Designing a minibinder against restriction endonuclease subunit S

The target, restriction endonuclease subunit S from Coriobacteriales: MGYKPSSPVFLGDIILLEDSKREPLSSMQRASRKGQYPYYGAQGIVDYLSDYTFEGKRLLVAEDGENLRSRKLPIANSVDGKFRVNNHAHVLCETNKCNIDYLRFYLNSTDISAYITGSTQPKLSQTSLLGMRLDLPPKEKQDAIVSFLAAIERKINLNTRLNGYLAA

The starting binder: MSREERREFRRERREAIEELFREYYRIAREFMEEYGENFDPEDQEVILRMMRRQFEDFAHKRLRELERRR

A model of the two together, with the target as the first chain:
């Protein structure tokens, strides 16, 4: 008997989707609510607000925009702390069925164009996201690969801050 | 932007990428030496694909930071 499951692995089976907690806010609505907590969109922080609806680590995956097709920037980004999210990023919470950092590396390095709809406004809908078929190794291998890649990230990010302080 | 300023900016961009490449290569080699025996060939192919994307994202970030200073 092999160790691989005989059925497909779907993204919706291995994460908890929290899109229902998102709150889209127009620039006018935000004008009276400025503060210190980041407000995330598809490719990063779009504003800072006075309150938050999420606390803790989440994976944000772009729901729409040209970046879904161009892939110039990562489509999946880890966030942590206290924050809000608009309706242009899906909010994924970790479960014990998958390493969420592995999923981040996977989505950013994998062709998912089959799940993207629309020509002028590319979209990765909730249905398409949750139904995405994934080709994942066992959790133990996911953890090992993440340990390697995340160590590189930490070292490069630390060195970037140090180099940024060296003016002359 | 003047012609001289454009030349200097292009040089700065090239130098930033060269520095990142040397730094990334050094770090990735050290970790591959430390962890590499734990990965079979299939894992190595996955890691290579993920590393290529990782480097590209770091390079983009560095170039965007240079553009903001302009």
């Amino acid at each position: 008997m092999g160790y691989k499951p005989s059925s497909p692995v779907f993204l919706g089976d291995i994460i908890l989707l929290e899109d229902s907690k998102r709150e889209p806010l127009s620039s006018m609505q935000r004008a009276s609510r400025k503060g210190q907590y980041p407000y995330y969109g598809a490719q990063g922080i779009v504003d800072y607000l006075s309150d938050y609806t999420f606390e803790g680590k989440r994976l944000l995956v772009a729901e729409d925009g040209e970046n879904l097709r161009s892939r110039k920037l990562p489509i999946a980004n880890s966030v942590d702390g206290k924050f809000r999210v608009n309706n242009h990023a899906h909010v994924l919470c970790e479960t014990n069925k998958c390493n969420i950092d592995y999923l981040r590396f996977y989505l950013n390095s994998t062709d998912i164009s089959a799940y993207i709809t629309g020509s002028t406004q590319p979209k990765l809908s909730q249905t398409s996201l949750l139904g995405m078929r994934l080709d994942l190794p066992p959790k133990e291998k996911q953890d090992a690969i993440v340990s390697f890649l995340a160590a590189i990230e930490r070292k490069i990010n630390l060195n970037t801050r140090l180099n940024g302080y060296l003016a002359a | 932007m003047s012609r001289e300023e454009r030349r200097e900016f292009r040089r700065e961009r090239r130098e930033a990428i060269e520095e990142l490449f040397r730094e990334y290569y050094r770090i990735a080699r050290e970790f591959m030496e430390e962890y590499g025996e734990n990965f079979d060939p299939e894992d190595q192919e996955v890691i290579l694909r993920m590393m290529r994307r990782q480097f590209e994202d770091f390079a983009h970030k560095r170039l965007r930071e240079l553009e903001r200073r302009r």

Every structure and binding outcome here is a computed prediction, not a measurement.

Problem. The starting binder is our reference, and its R64, on helix 2, grazes target L73. Determine whether the R64V variant retains, exceeds, or falls short of the reference's predicted binding.

Solution. It exceeds it. V64 makes no lasting contact with the target, so the contacts leave the gain unexplained. This variant becomes the reference, which changes only when a round improves on it.

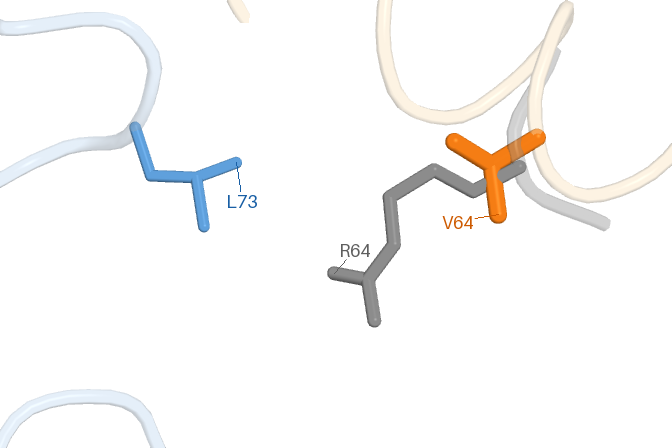
R64V beside target L73, with the old side chain gray, the new one orange and target residues blue. Here and below, any dashes link polar atoms that lie close in one sampled model; the text follows the consensus of the predictions, so the two can differ.

Problem. Binder D43, on helix 2, forms a salt bridge with target K141. True or false: D43P would cost the binder some predicted binding.

Solution. False; binding is predicted to hold, and the reference stays. Proline gives up the bridge, while binder R49 gains a hydrogen bond to target T110. The bridge seems dispensable, perhaps because binder D40 also pairs with K141.

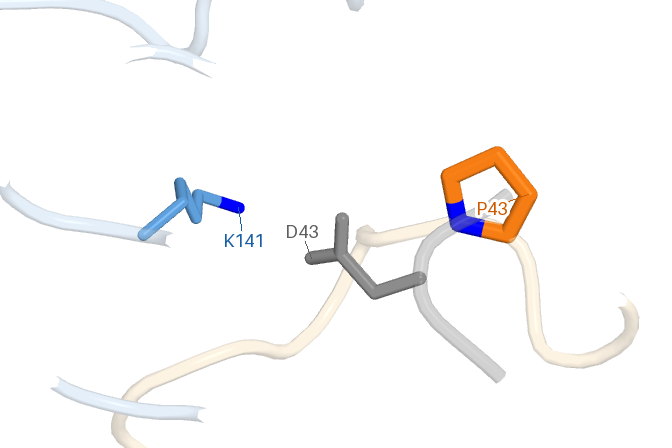
D43P with target K141.

Problem. Binder A28 brushes target F148 and I152, binder E42 brushes target P5, and binder L63 has no steady partner. Would A28F, E42D and L63V together help or hurt the predicted interaction?

Solution. Hurt, badly. The binder shifts, its F31 leaving target A151 and I152 and its M32 leaving F148. A large ring at 28 may crowd helix 1 out of place, but this round isolates no mutation.

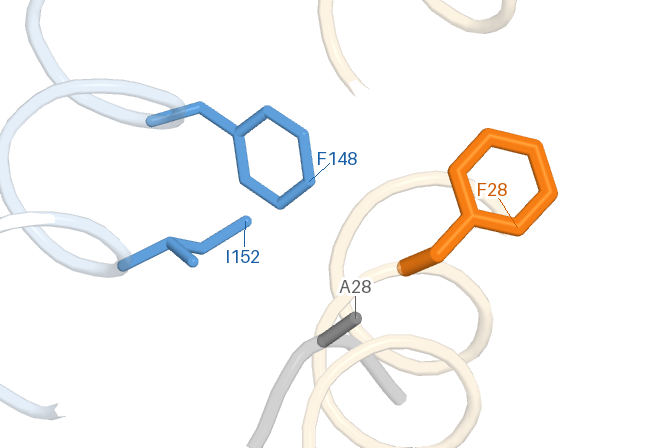
A28F with target F148 and I152.

Problem. Binder D57, on helix 2, rests against target P74. What is the effect of D57N on predicted binding?

Solution. Negative. N57 still meets P74, but nearby binder R53 trades its hydrogen bond to the target L73 backbone for one to N108. Aspartate's charge may help position that arginine.

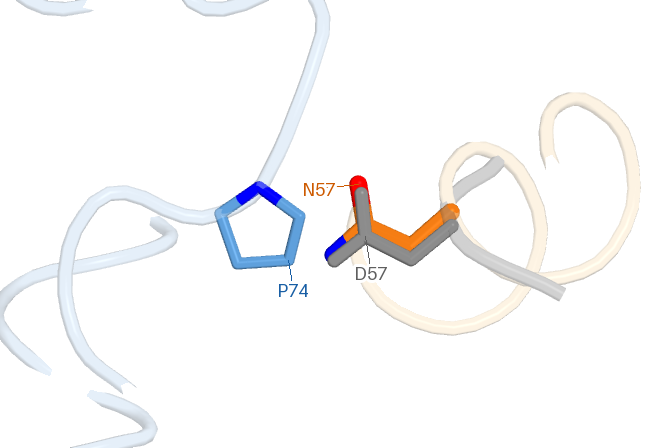
D57N with target P74.

Problem. Binder I27 lies against target I152, K155 and I156; binder F39, in the loop, against target A144, I145 and F148; and binder F58 against target E153 and I156. Determine whether I27M with F39M and F58Y retains, exceeds, or falls short of the reference's predicted binding.

Solution. It falls far short. The pose moves, M39 loses its hold, M27 leaves I156 and Y58 leaves E153. Eroded hydrophobic packing is a likely cause, though we cannot apportion blame.

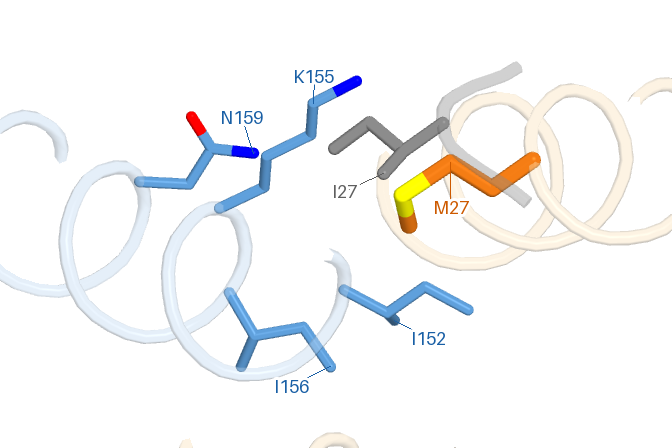
I27M with target I152, K155, I156 and N159.

Problem. Binder V46, on helix 2, only skims target Y102. True or false: V46Y would weaken predicted binding.

Solution. True, the model loses binding. The tyrosine merely grazes target Y102 and D135, while binder F31 leaves target I152 and binder Y35 leaves target F148. The extra bulk seems to disturb existing packing for little return.

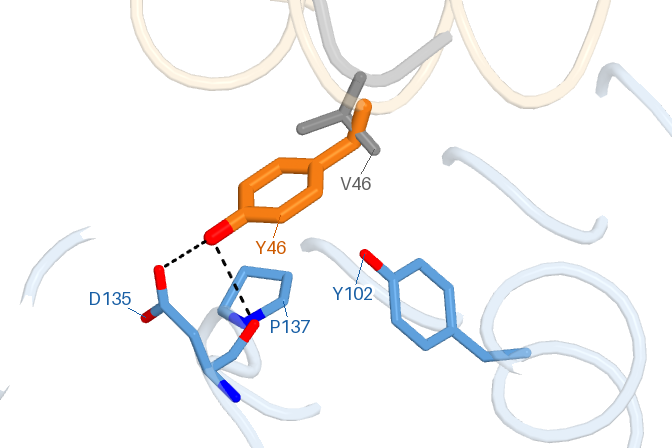
V46Y with target Y102, D135 and P137.

Problem. Binder Y35, on helix 1, covers target S147 and F148. Would Y35A help or hurt the modelled interaction?

Solution. Hurt. Alanine still reaches F148 but not S147. A methyl group probably cannot replace a broad ring against the target's phenylalanine.

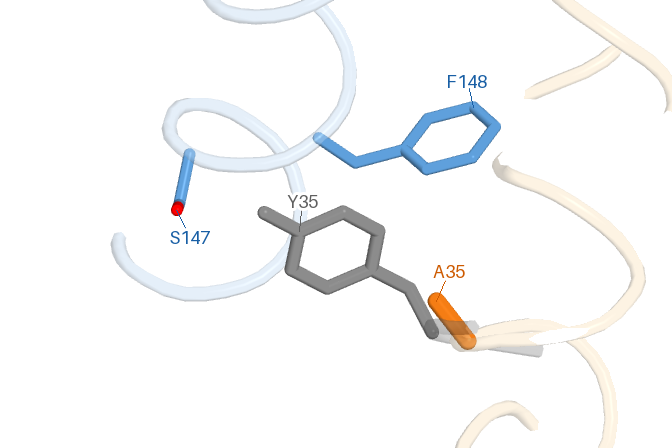
Y35A with target S147 and F148.

Problem. On binder helix 2, V46 skims target Y102, R49 hydrogen-bonds to the target S109 backbone, and Q54 hydrogen-bonds to the target L149 backbone while touching I152. What do V46A, R49M and Q54K together do to predicted binding?

Solution. Harm, and a great deal of it. The model cannot place this variant reliably, so there are no new contacts to read. Losing the polar anchors may matter, but that is conjecture.

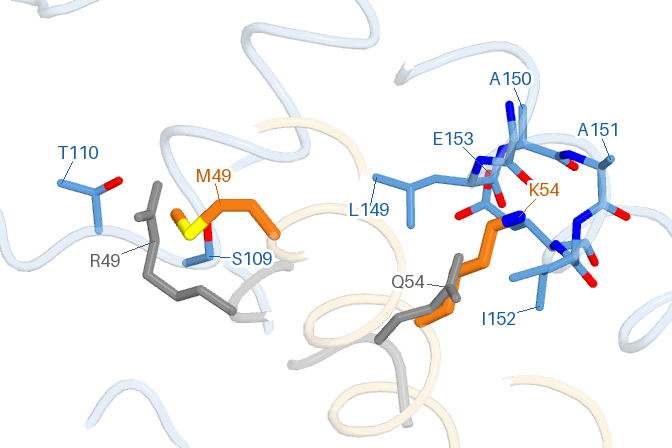
Q54K and R49M, with the variant laid onto the reference's pose, near target S109, T110 and F148 through E153.

Problem. Binder D43 pairs with target K141, binder M51 touches target F148, and binder Q54 bonds to the target L149 backbone. Determine whether D43E with M51E and Q54N retains, exceeds, or falls short of the reference's predicted binding.

Solution. It falls far short. E43 keeps the salt bridge, but E51 puts a charge against hydrophobic target L149 and I152, and the shorter N54 bonds to target E153 instead of the backbone. Either of the last two could be costly.

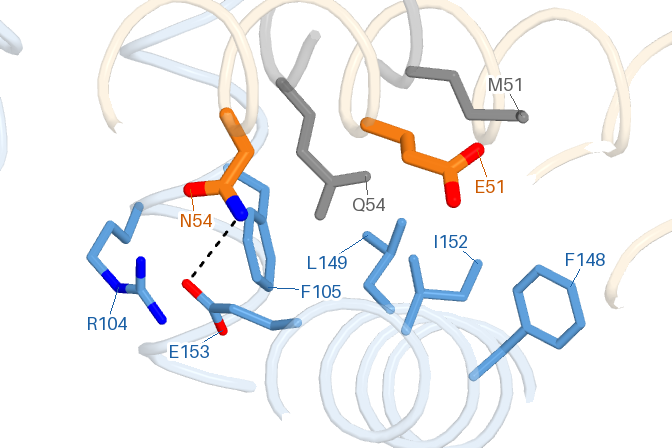
Q54N and M51E with target R104, F105, F148, L149, I152 and E153.

Problem. Binder Q54, as before, bonds to the target L149 backbone and touches I152. True or false: Q54R alone would cost predicted binding.

Solution. True, and the predicted loss is large. R54 gains a salt bridge to target E153, but drops the backbone bond and approaches the like charge of target R104. Glutamine's fit to that backbone appears to be worth more than a new ion pair.

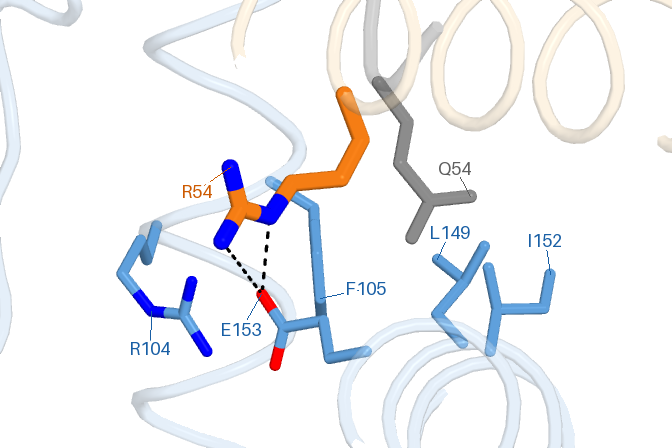
Q54R with target R104, F105, L149, I152 and E153.

Problem. On binder helix 1, R26 grazes target N159, I27 meets target I152, K155 and I156, and Y35 covers target S147 and F148. Would R26M, I27V and Y35R together help or hurt predicted binding?

Solution. Hurt, severely. V27 keeps the same partners, M26 has no steady one, and R35 retains only F148. Losing the ring may contribute, as with Y35A, but the mutations cannot be separated here.

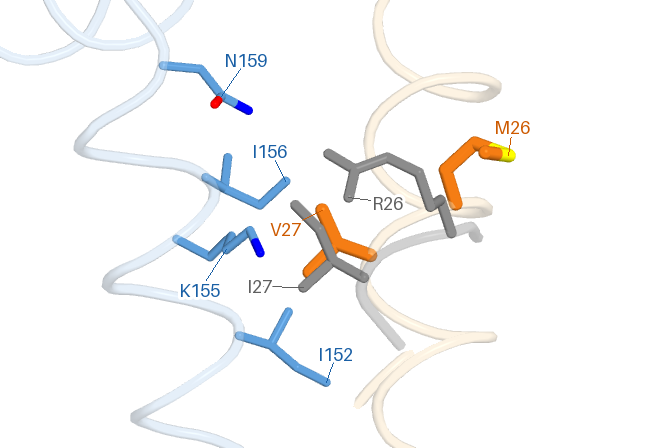
I27V and R26M with target I152, K155, I156 and N159.

Problem. Binder Y24 contacts target I152 and I156, binder R53 bonds to the backbone of target R71 and L73, and binder Q54 to that of target L149. What is the predicted effect of Y24M, R53L and Q54W together?

Solution. Strongly negative. The binder shifts and M24 keeps only I156. W54 finds packing against target F105, E153 and I156, but those backbone bonds are gone. Added hydrophobic surface apparently fails to replace them.

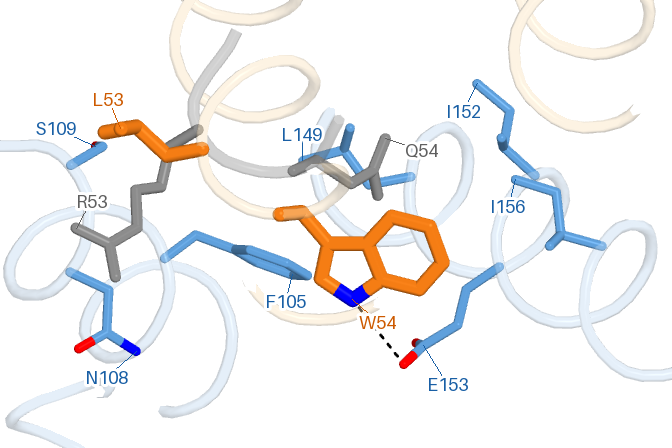
R53L and Q54W with target F105, N108, S109, L149, I152, E153 and I156.

Problem. Binder E23 hydrogen-bonds to target N159, binder F31 lies on target F148, A151 and I152, and binder M50 nestles among target Y102, F105, Y106 and L149. Determine whether E23K with F31P and M50Y retains, exceeds, or falls short of the reference's predicted binding.

Solution. It falls short. Y50 adds contacts, including a hydrogen bond to Y102, and P31 keeps its neighbours, but K23 disengages. Proline may also strain helix 1, so we cannot judge Y50 on its own.

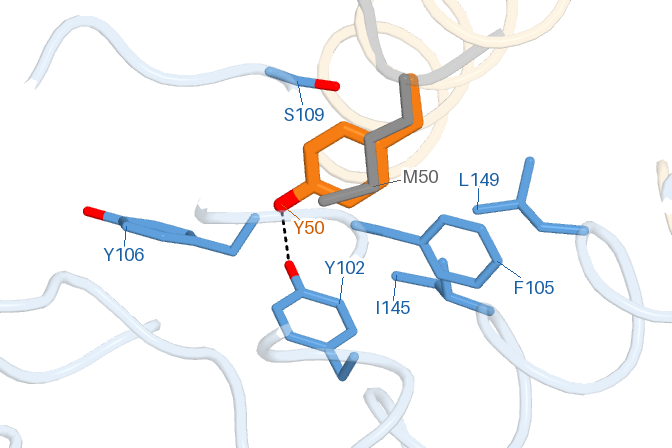
M50Y with target Y102, F105, Y106, S109, I145 and L149.

Problem. Binder I27 meets target I152, K155 and I156, while binder E42 and K61 graze target P5 and N157, respectively. True or false: I27L, E42D and K61L together would cost predicted binding.

Solution. False; predicted binding improves, and this variant becomes the reference. L27 keeps the same partners and L61 has no steady one. Binder D42 and V46 now lean on target Y3, and binder F31 reaches target K155. That broader footprint may explain the gain, though no single mutation earns the credit.

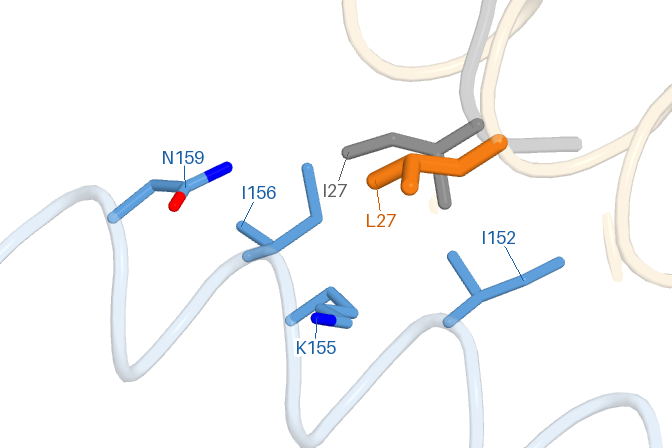
I27L with target I152, K155, I156 and N159.

Problem. Binder F31 and Y35 now cover target S147, F148, A151, I152 and K155 between them, and binder M50 sits among target Y102, F105, Y106 and L149. Would F31E, Y35R and M50L together help or hurt the modelled interaction?

Solution. Hurt, greatly. L50 keeps its neighbours, but the pose moves: E31 pairs with target R154 and K155, and R35 nears the like-charged R154. Replacing both rings with charges probably unseats helix 1 from the hydrophobic patch.

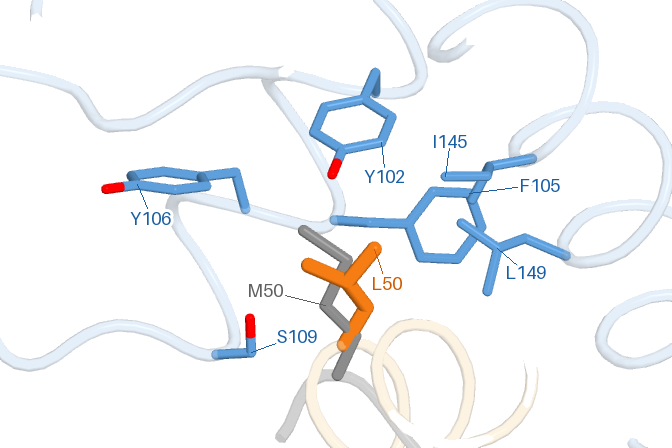
M50L with target Y102, F105, Y106, S109, I145 and L149.

Problem. Binder Y35 covers target S147, F148 and A151, binder M50 has its aromatic surroundings, and binder F58 touches target E153 and I156. What is the effect of Y35R, M50L and F58L on predicted binding?

Solution. Negative. R35 hydrogen-bonds to S147 but leaves A151, L50 leaves target Y106, and L58 leaves E153. Thinner packing may account for the loss.

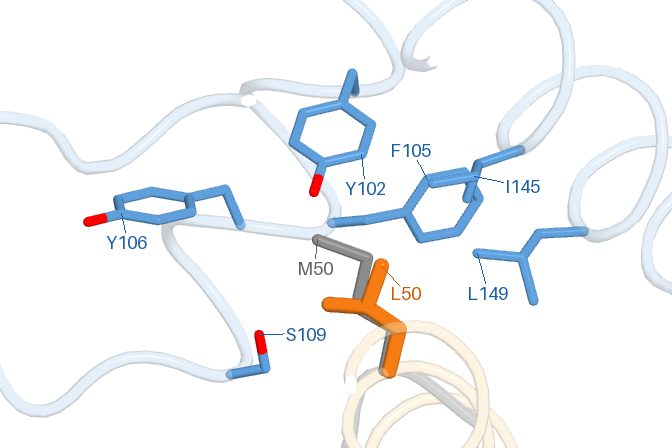
M50L, here accompanying Y35R and F58L, with target Y102, F105, Y106, S109, I145 and L149.

Problem. Binder A28 brushes target F148 and I152, binder F31 lies on both and on A151 and K155, and binder D43 bonds to target Y3 and K141. Determine whether A28V with F31E and D43E retains, exceeds, or falls short of the reference's predicted binding.

Solution. It falls short. V28 adds little and E43 loses Y3. E31 forms a salt bridge with K155 but holds its charge beside hydrophobic residues, one plausible cost among several.

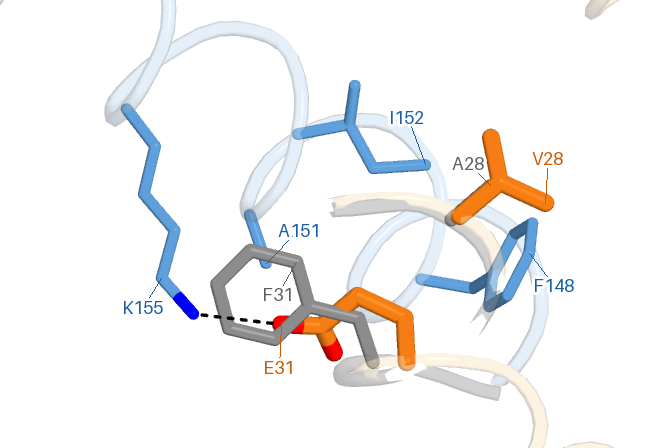
F31E and A28V with target F148, A151, I152 and K155.

Problem. Return to binder Y35, over target S147, F148 and A151. True or false: Y35R alone would cost predicted binding.

Solution. True, predicted binding drops. Arginine bonds to S147 and still touches F148, but leaves A151. With both alanine and arginine faring worse, the ring's broad packing seems to be what counts.

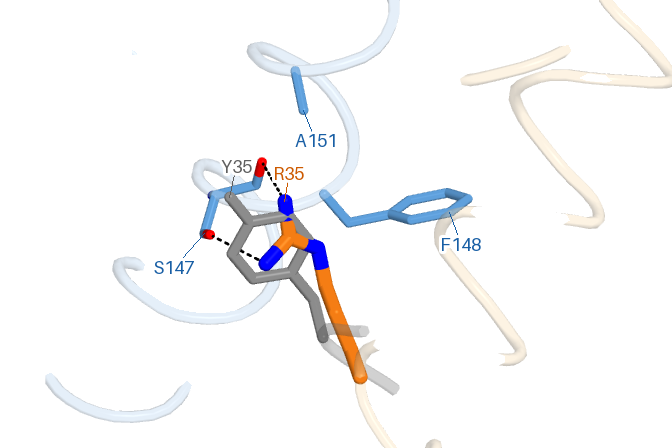
Y35R with target S147, F148 and A151.

Problem. Binder H60, on helix 2, rests against target K72 and L73. Would H60L help or hurt the predicted interaction?

Solution. Neither, really, so the reference stays. Leucine only grazes those residues, suggesting this contact contributes little.

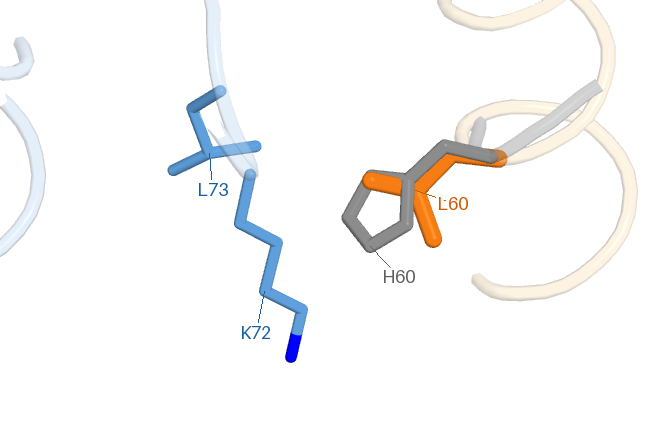
H60L with target K72 and L73.

The best design carries I27L, E42D, K61L and R64V. Its modelled interface is confident, and it is predicted to bind far better than the start.

Its sequence: MSREERREFRRERREAIEELFREYYRLAREFMEEYGENFDPDDQEVILRMMRRQFEDFAHLRLVELERRR

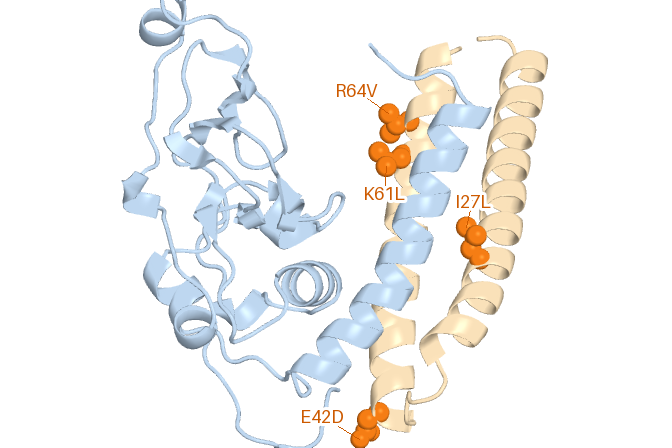
The final complex, with the target pale blue, the binder pale orange and the mutated side chains as orange spheres.

What does this target want? The predictions favor hydrophobic cover for its helical face around F148, I152 and I156, supplied by binder L27, F31, Y35, F39, I47, M51 and F58, with M50 among target Y102, F105 and Y106. They also favor polar side chains that reach the target's backbone: binder Q54 to L149, R49 to S109, and R53 to R71 and L73, with D57 alongside. Single mutations support Y35, Q54 and D57; the rest is inferred from contacts and combined changes.

At the edges, the predictions favor valine over arginine at binder position 64 and tolerate changes at 43 and 60. They argue against bulk at 46 and possibly 28, against charges in the hydrophobic patch, and against trading a ring or a backbone hydrogen bond for a salt bridge.